Side-chain edits in a nanobody directed at MoaD

The site on MoaD, a molybdopterin synthase subunit from Acidiphilium, poses a mixed chemical problem: aromatic side chains lie among charged residues and exposed backbone, and a binder must cover the first while accommodating the rest. All structures and binding effects described here are predicted by computation, and none is measured.

Target sequence: MKILYFAWLRERIGHAEDTIDPPDSVTTIGEMTEYLAGLSPAHQRAFANRDAIKTALDQVFAPPETPLGDARELAYFPPFTGG

Starting nanobody sequence: QVQLVESGGGLAKPGGSLRLSCVATGTSVSIGILGWYRQAPGKDRELVAEIDSDGEAFYADSVKGRFTISRDDAKNAVYLQMSDLKSEDTAVYYCNILMMEDIDGIGRLVQYWGQGTRVTVSS

Modelled complex:
């Protein structure tokens, strides 16, 4: 599964993407987020405030409880705030 | 059709200033996160600055205090004011929009890029 980081998340992590083969225990977006937060100090700092981060599974907006299933991409990005 | 057109690049001396502009057509920037990225030869593209729809800005550590991002939603534009330029600022600078498009009631994450404007800082 490809993990994509956008905007300030990309800067804090230091690269735009990771390729992850998740363990069997990681089945939802939320579980993947916890797994990624443990990968490095940079990931831990980037994911420190979960409320400041939104996710899209195969480019479709999805909440943390969404199963990963057969998805190819999981994107992390800041919230869009309406004008 | 979405197009981003950058301008304002060119040659500068160390300590000088440039102002980059990016104007969007085919979409509104008002709902997006607007950014400037740069890519130096042989290096990966990196985020320089971004500004969200509420006007809150984020800057790479290498440019804090020297660069200022701003947006003008009425002109459908984003700007980068570059001051105290250094040779390590030499790169192609790209305008970027990260936004959510609604397709059949489904929010989809999309990203648009400009063609880039070259900034060269040399004595």
């Amino acid at each position: 599964m490809k993990i994509l980081y956008f905007a300030w998340l990309r800067e804090r992590i230091g690269h735009a993407e990771d390729t992850i083969d998740p363990p069997d225990s990681v089945t939802t977006i939320g579980e993947m987020t916890e797994y990624l937060a443990g990968l490095s100090p940079a990931h831990q700092r980037a994911f420190a405030n979960r409320d400041a981060i939104k996710t899209a599974l195969d480019q479709v907006f999805a909440p943390p409880e969404t199963p990963l299933g057969d998805a190819r991409e999981l994107a992390y990005f800041p919230p869009f705030t309406g004008g | 059709q979405v197009q981003l057109v950058e301008s304002g690049g060119g040659l500068a001396k160390p300590g000088g200033s440039l102002r980059l502009s990016c104007v969007a057509t085919g979409t509104s920037v008002s709902i997006g996160i607007l950014g400037w990225y740069r890519q130096a030869p042989g290096k990966d593209r990196e985020l320089v600055a971004e500004i969200d729809s509420d006007g809150e800005a984020f800057y790479a550590d290498s440019v804090k205090g020297r660069f200022t991002i701003s947006r003008d939603d009425a002109k459908n534009a984003v700007y980068l004011q570059m001051s105290d330029l250094k040779s390590e600022d030499t790169a192609v600078y790209y305008c970027n929009i990260l936004m959510m498009e609604d397709i059949d009631g489904i929010g989809r994450l999309v990203q648009y890029w400009g063609q880039g404007t070259r900034v060269t800082v040399s004595s």

Numbering runs sequentially along each chain and follows no antibody scheme. Initially, the binder's CDR3 lies across target Phe6, Phe61, Phe77 and Phe80, CDR1 meets Pro78 and Phe80, and CDR2 and the framework face Ala7, Trp8, Arg10 and Glu11. Each round edits the current lead, at first this starting design, and is compared with it.

Round 1 makes I33V+F58L, and predicted binding goes down. In the lead, binder Ile33 (CDR1) rests on target Pro78 and Phe80, and Phe58 (CDR2) on target Trp8 and Glu11. Both replacements are smaller and may cover less surface, but the variant has no reliable pose in which to check this.

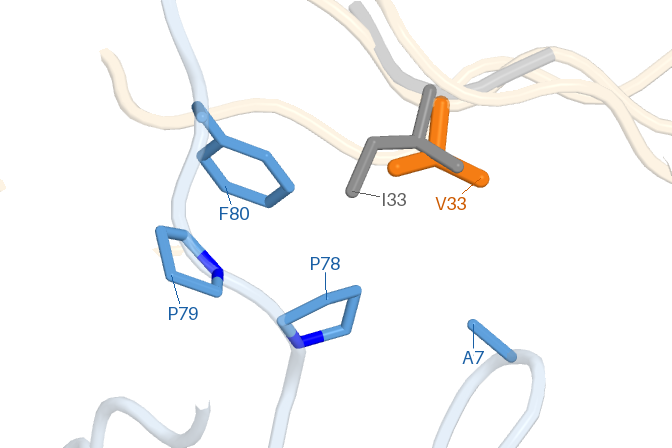
I33V near target Ala7, Pro78, Pro79 and Phe80, with the old side chain gray, the new one orange and target residues blue. Only one of the repeated predictions is pictured each time, with dashes for its possible hydrogen bonds; the text counts only contacts that most of the models share.

For I33S+Q111E in round 2, the model indicates impaired binding. Serine removes most of the hydrocarbon that met target Pro78 and Phe80, while glutamate puts a charge at a CDR3 position that touched target Phe6. Either could be costly, and the complex is too uncertain to say which.

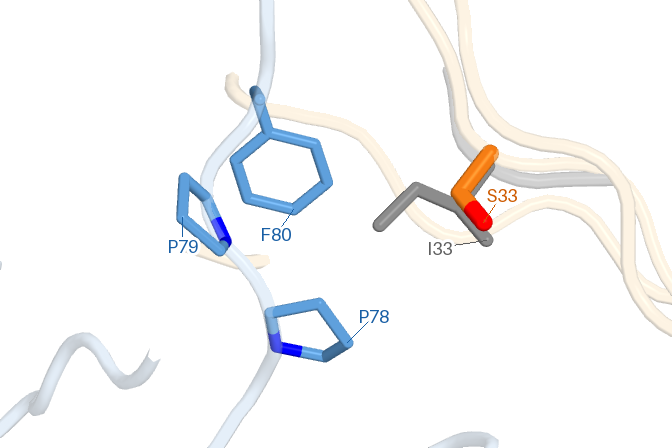
I33S, overlaid on the earlier design's pose, with target Pro78, Pro79 and Phe80.

As for round 3, I31M+E50W+D54S, the binder is expected to bind worse. Binder Ile31 (CDR1) and Asp54 (CDR2) only graze the target's tail, whereas Glu50 (CDR2) contacts target Ala7 and Trp8 and hydrogen-bonds to the Trp8 backbone. Tryptophan may be too bulky there, although no dependable pose emerges.

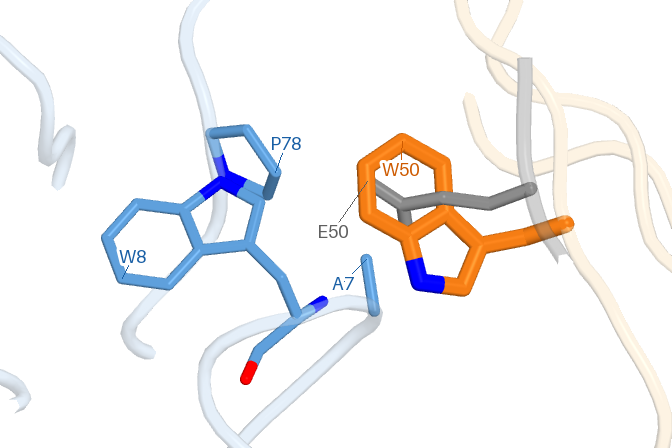
E50W with target Ala7, Trp8 and Pro78.

Following L109I in round 4, the binder is predicted to bind more weakly. Binder Leu109 (CDR3) sits among target Phe6, Phe77 and Phe80 and shares a backbone hydrogen bond with Gln59. The variant cannot be placed with confidence. Isoleucine is equally large but branches nearer the backbone, which suggests that shape matters here.

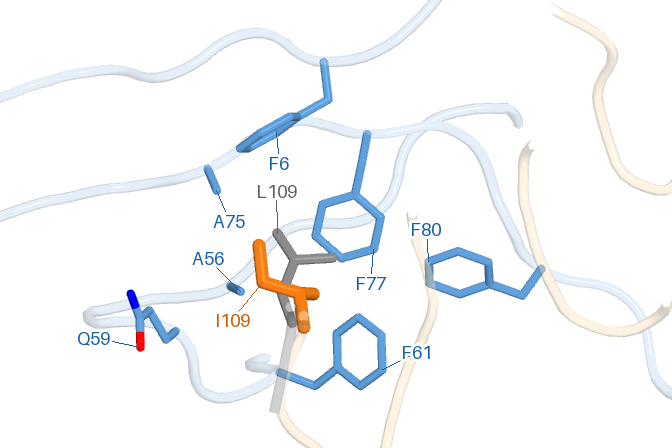
L109I among target Phe6, Gln59, Phe61, Phe77 and Phe80.

Round 5 introduces F58Y+M100Q+G107A, and predicted binding goes up. Binder Tyr58 retains the contacts with target Trp8 and Glu11. In CDR3, Gln100 still meets target Phe61 and Phe80 but gives up Phe77. Ala107 keeps its backbone hydrogen bond to Phe61 and now also leans on that residue, as does Leu109. A closer fit around Phe61 may explain the gain, though no edit is isolated. This variant becomes the current lead.

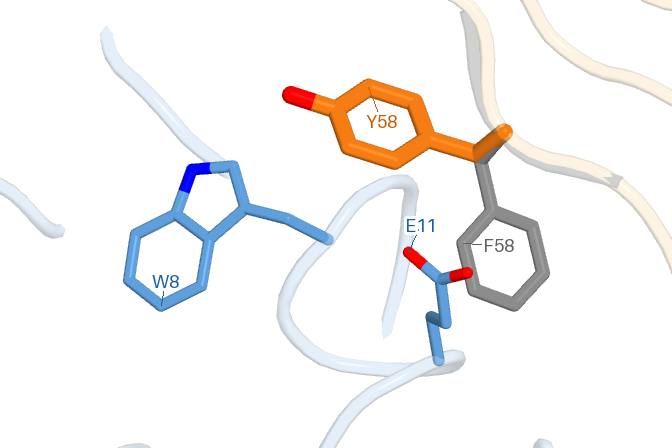
F58Y with target Trp8 and Glu11, the old binder overlaid on the new pose.

The model gives essentially unaltered binding for R108N in round 6. Both arginine and asparagine at this CDR3 position merely brush target Gln59, Val60 and Phe61, so the positive charge appears dispensable. The lead keeps Arg108.

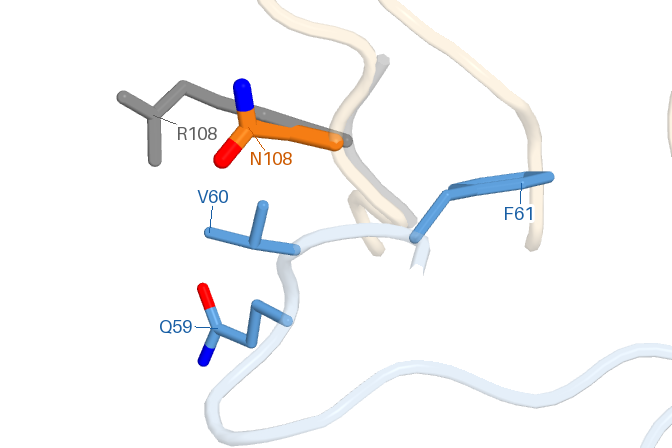
R108N with target Gln59, Val60 and Phe61.

With L109F in round 7, the binder ends up binding worse in the prediction. The ring keeps the backbone bond to target Gln59 and the contacts with Ala56, Phe61 and Phe77, and adds packing against Gln59 and Ala75, but loses Phe80. An aromatic pocket apparently need not favor an aromatic occupant.

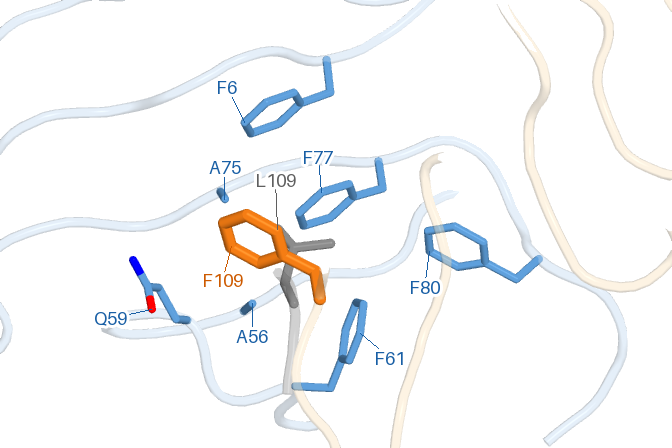
L109F among target Ala56, Gln59, Phe61, Ala75, Phe77 and Phe80.

After I31Y+Q100M in round 8, modelled binding is weaker. Binder Tyr31, like the isoleucine, only skims target Phe80 and Thr81. Met100 regains target Phe77, but binder Ala107 and Leu109 lose their packing against Phe61. That trade may outweigh new contacts from binder Glu50 to target Ala7 and from Ile106 to Val60.

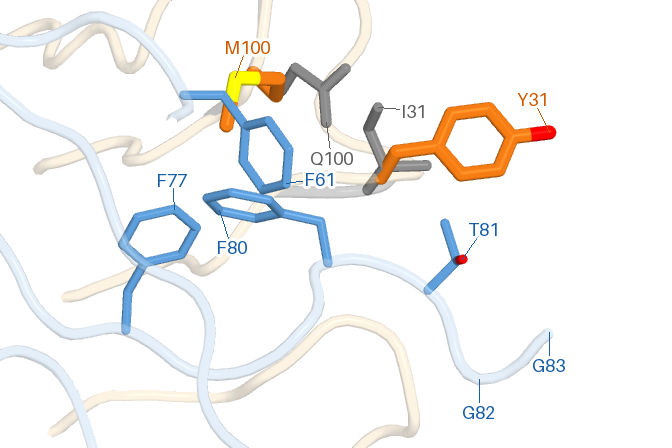
I31Y+Q100M with target Phe61, Phe77, Phe80 and Thr81.

Round 9 brings E50G+M99G, and predicted binding rises sharply. Binder Glu50, which in the current lead bonds to the target's Ala7 backbone and forms a salt bridge with Arg10, gives way to a glycine with no stable contact. Position 99 (CDR3) hardly reaches target Phe80 in either form. Elsewhere, binder Arg45 gains a backbone hydrogen bond to target Arg10, Ser53 bonds to the Phe80 backbone, and Ile106 meets Val60. Removing bulk plausibly lets the binder settle better, even at the cost of a salt bridge. Both edits are carried forward, their shares unresolved.

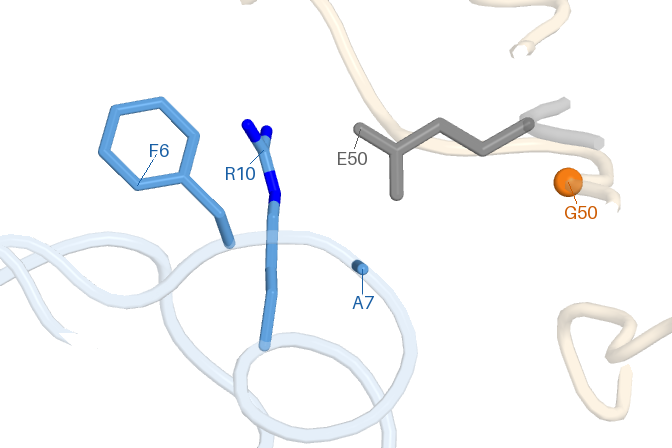
E50G with target Phe6, Ala7 and Arg10.

For D54S in round 10, the model indicates improved binding. Binder Asp54 lies against target Gly82, which serine scarcely touches, and framework Leu47 gains contact with target Ala7. Removing a negative charge near the target's C-terminal carboxylate may help, though the contacts do not establish this. Ser54 joins the current lead.

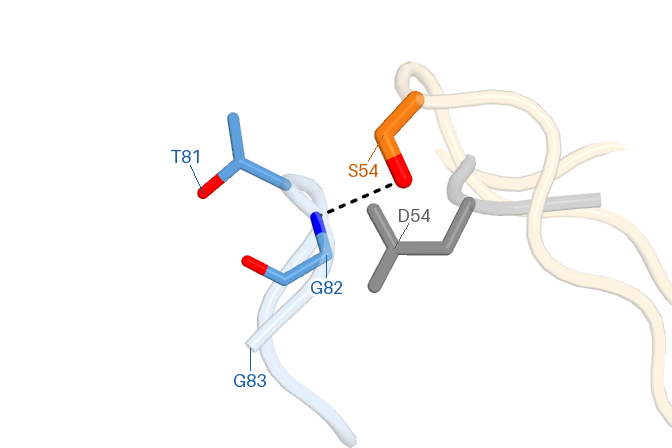
D54S with target Thr81, Gly82 and Gly83.

As for L98R in round 11, the binder is expected to bind far worse. Binder Leu98 (CDR3) lies against target Phe6 and Phe80, and the arginine variant yields no credible pose. A long, charged side chain is probably hard to bury between these rings.

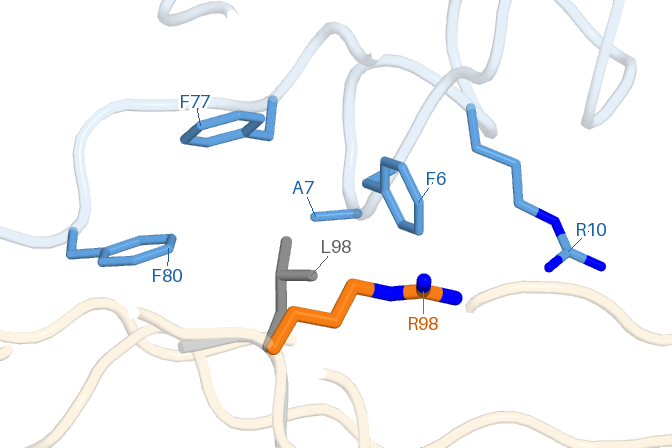
L98R, overlaid on the earlier design's pose, with target Phe6, Arg10 and Phe80.

Following G99K+L109Q in round 12, the binder is predicted to bind much more weakly. Binder Lys99 remains peripheral. Gln109 preserves the backbone bond to target Gln59 but loses Phe6 and Ala56, while binder Gln100 loses Phe80. A polar amide likely suits the hydrophobic pocket poorly, although the lysine may also contribute.

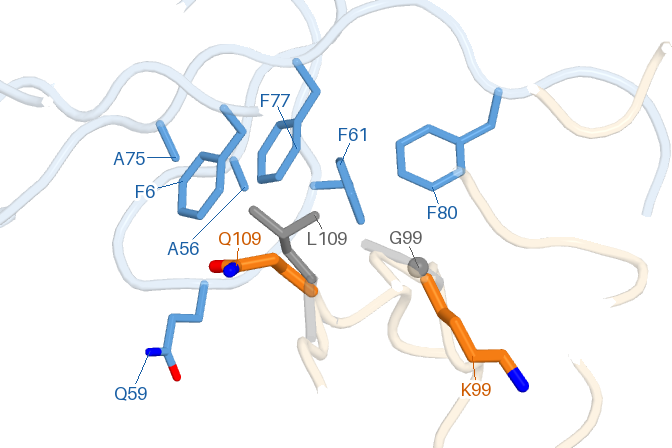
G99K+L109Q with target Phe6, Ala56, Gln59, Phe61 and Phe80.

Round 13 combines G50E+Q100M+A107M, and predicted binding falls steeply. Binder Glu50 again contacts target Ala7 and Trp8, and Met100 reaches Phe77. However, Met107 loses both the backbone bond and the packing with target Phe61, Leu109 also leaves Phe61, and Ser53 loses its backbone bond to Phe80. The added bulk seems to disturb backbone pairing on both sides of the site.

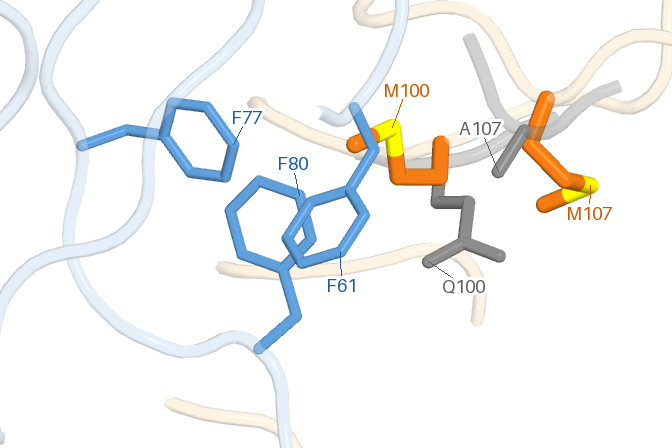
Q100M+A107M with target Phe61, Phe77 and Phe80.

The model gives severely impaired binding for Y58M+L98S+L109A in round 14. Binder Met58 keeps target Trp8 but not Glu11. Ser98 trades target Phe6 and Phe80 for Phe77, and Ala109 loses Phe6 and Ala56 while keeping its backbone bond. Shortening both leucines probably leaves the aromatic patch underfilled.

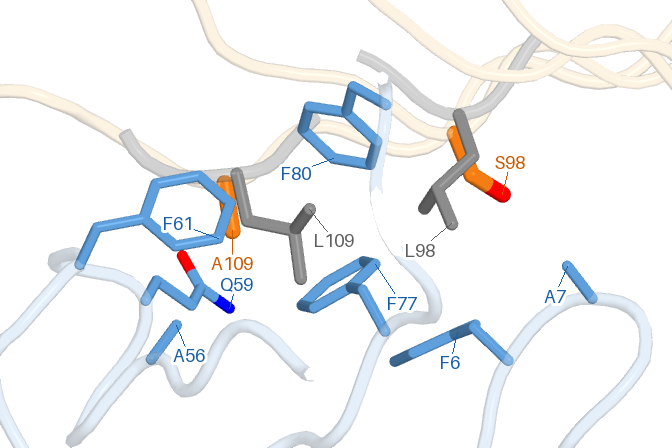
L98S+L109A with target Phe6, Ala56, Phe61, Phe77 and Phe80.

With Q100M+R108Y in round 15, the binder ends up binding worse in the prediction. Binder Met100 meets target Phe61 and Phe80 just as glutamine does, and Tyr108 adds contact with target Val60. These contacts do not explain the decline.

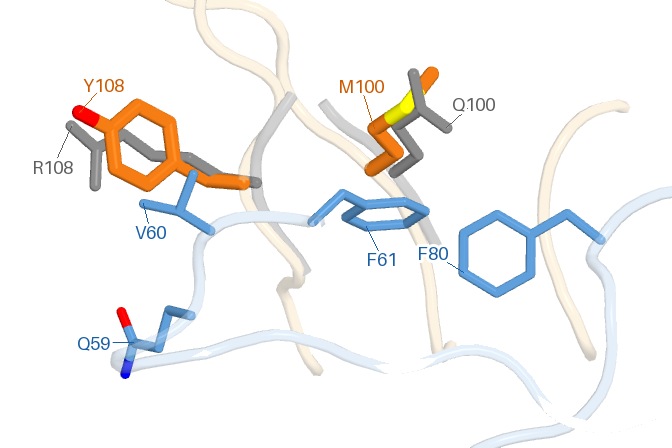
Q100M+R108Y with target Gln59, Val60, Phe61 and Phe80.

After I51D in round 16, modelled binding is much weaker. Neither residue at this CDR2 position holds a contact with the target. Yet binder Leu47 loses target Ala7 and Trp8, and Ser53 exchanges its backbone bond with Phe80 for a bond to Thr81. Ile51 usually points into a nanobody's core, so a charge here may distort CDR2.

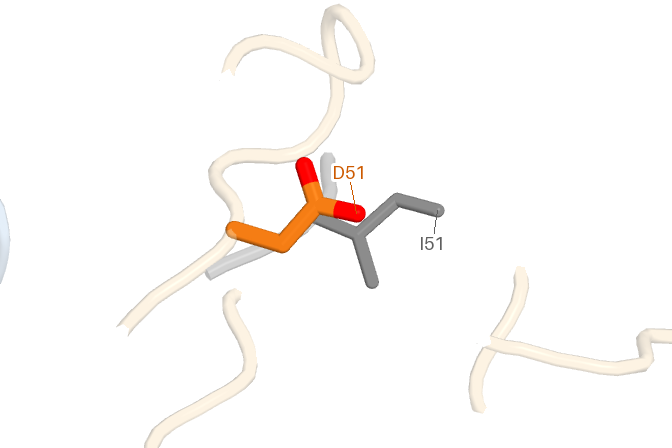
I51D, with no target residue close enough to be drawn.

Round 17 applies G50V+L109M, and predicted binding drops heavily. Valine adds a branched side chain where binder Gly50 only skirts target Trp8. Methionine replaces the leucine seated among target Phe6, Ala56, Phe61 and Phe77. Crowding or a poorer pocket fit could be responsible, but no trustworthy pose distinguishes them.

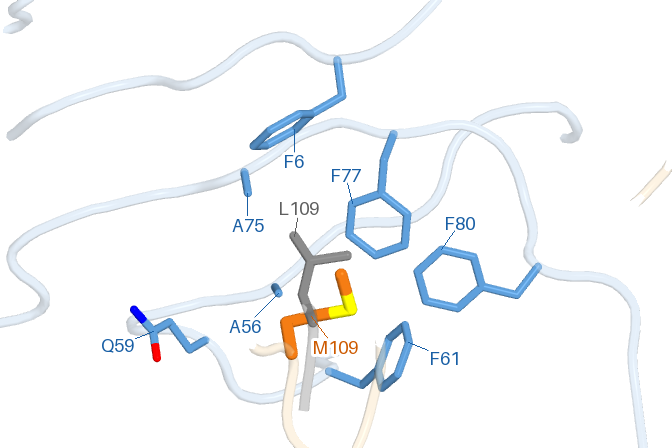
L109M among target Phe6, Ala56, Phe61 and Phe77.

For I31W+Q100Y in round 18, the model indicates greatly impaired binding. Large rings replace binder Ile31, at the fringe of target Phe80, and Gln100, which lies against Phe61 and Phe80. Space may be insufficient, though the variant's placement is unresolved.

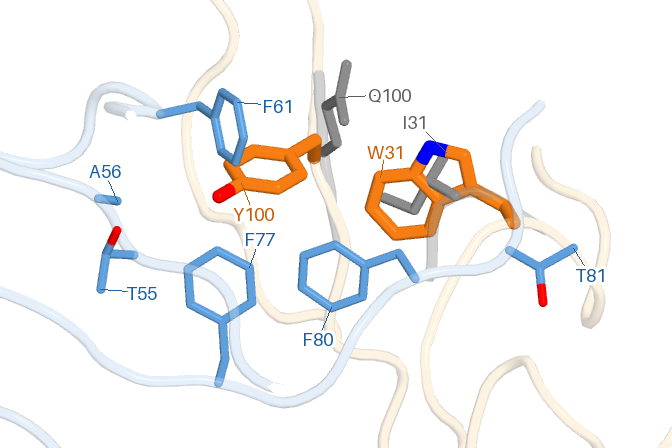
I31W+Q100Y with target Phe61, Phe77, Phe80 and Thr81.

As for I33E in round 19, the binder is expected to bind worse. Binder Ile33 bridges target Trp8, Pro78 and Phe80, whereas glutamate contacts only Ala7. The Leu47 contacts with Ala7 and Trp8 and the Ser53 backbone bond to Phe80 disappear, and binder Asp61 approaches the like-charged target Glu11. A carboxylate appears ill suited to this nonpolar junction.

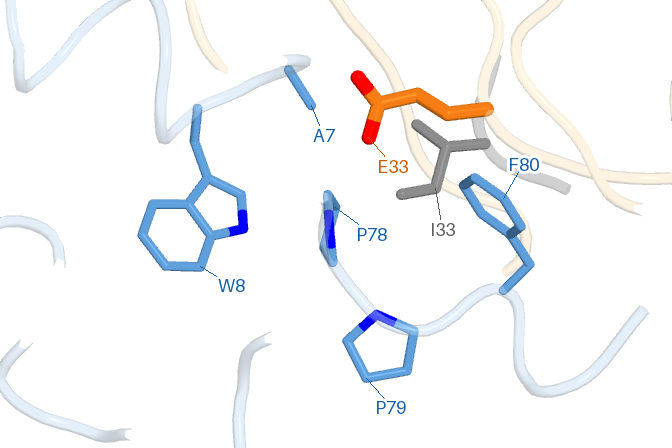
I33E with target Ala7, Trp8, Pro78 and Phe80.

The best design overall is the lead from round 10, carrying E50G+D54S+F58Y+M99G+M100Q+G107A. Its interface is modelled with confidence, and it is predicted to bind far better than the starting nanobody.

Final sequence: QVQLVESGGGLAKPGGSLRLSCVATGTSVSIGILGWYRQAPGKDRELVAGIDSSGEAYYADSVKGRFTISRDDAKNAVYLQMSDLKSEDTAVYYCNILGQEDIDGIARLVQYWGQGTRVTVSS

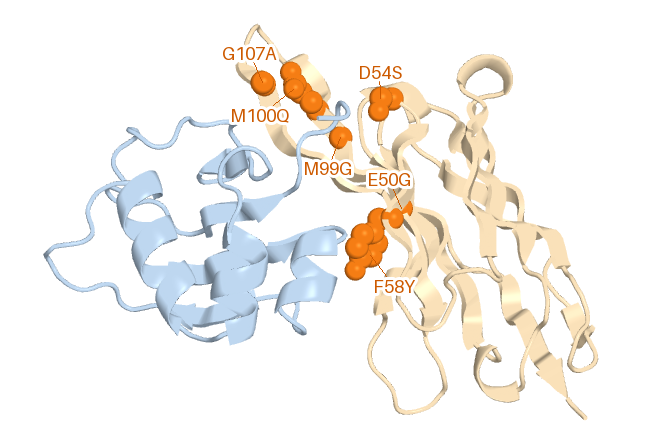
The final complex, with the target pale blue, the binder pale orange and side chains that differ from the start as orange spheres.

Against this target, the predictions favor medium-sized aliphatic side chains on the aromatic surface: binder Leu109 among target Phe6, Ala56, Phe61 and Phe77, Leu98 against Phe6 and Phe80, and Ile33 across Trp8, Pro78 and Phe80. Backbone hydrogen bonds frame this core, linking binder Ala107 to target Phe61, Leu109 to Gln59, Ser53 to Phe80 and Arg45 to Arg10. Binder Leu47 and Tyr58 cover target Trp8 and Glu11.

The predictions also favor serine at binder position 54 and, on the evidence of combined edits only, glycine at 50 and 99, alanine at 107, glutamine at 100 and an aromatic ring at 58. Position 108 tolerates asparagine. They disfavor charge at 33, 51 and 98, even a conservative replacement of Leu109, and, less certainly, added bulk at 50, 100 and 107.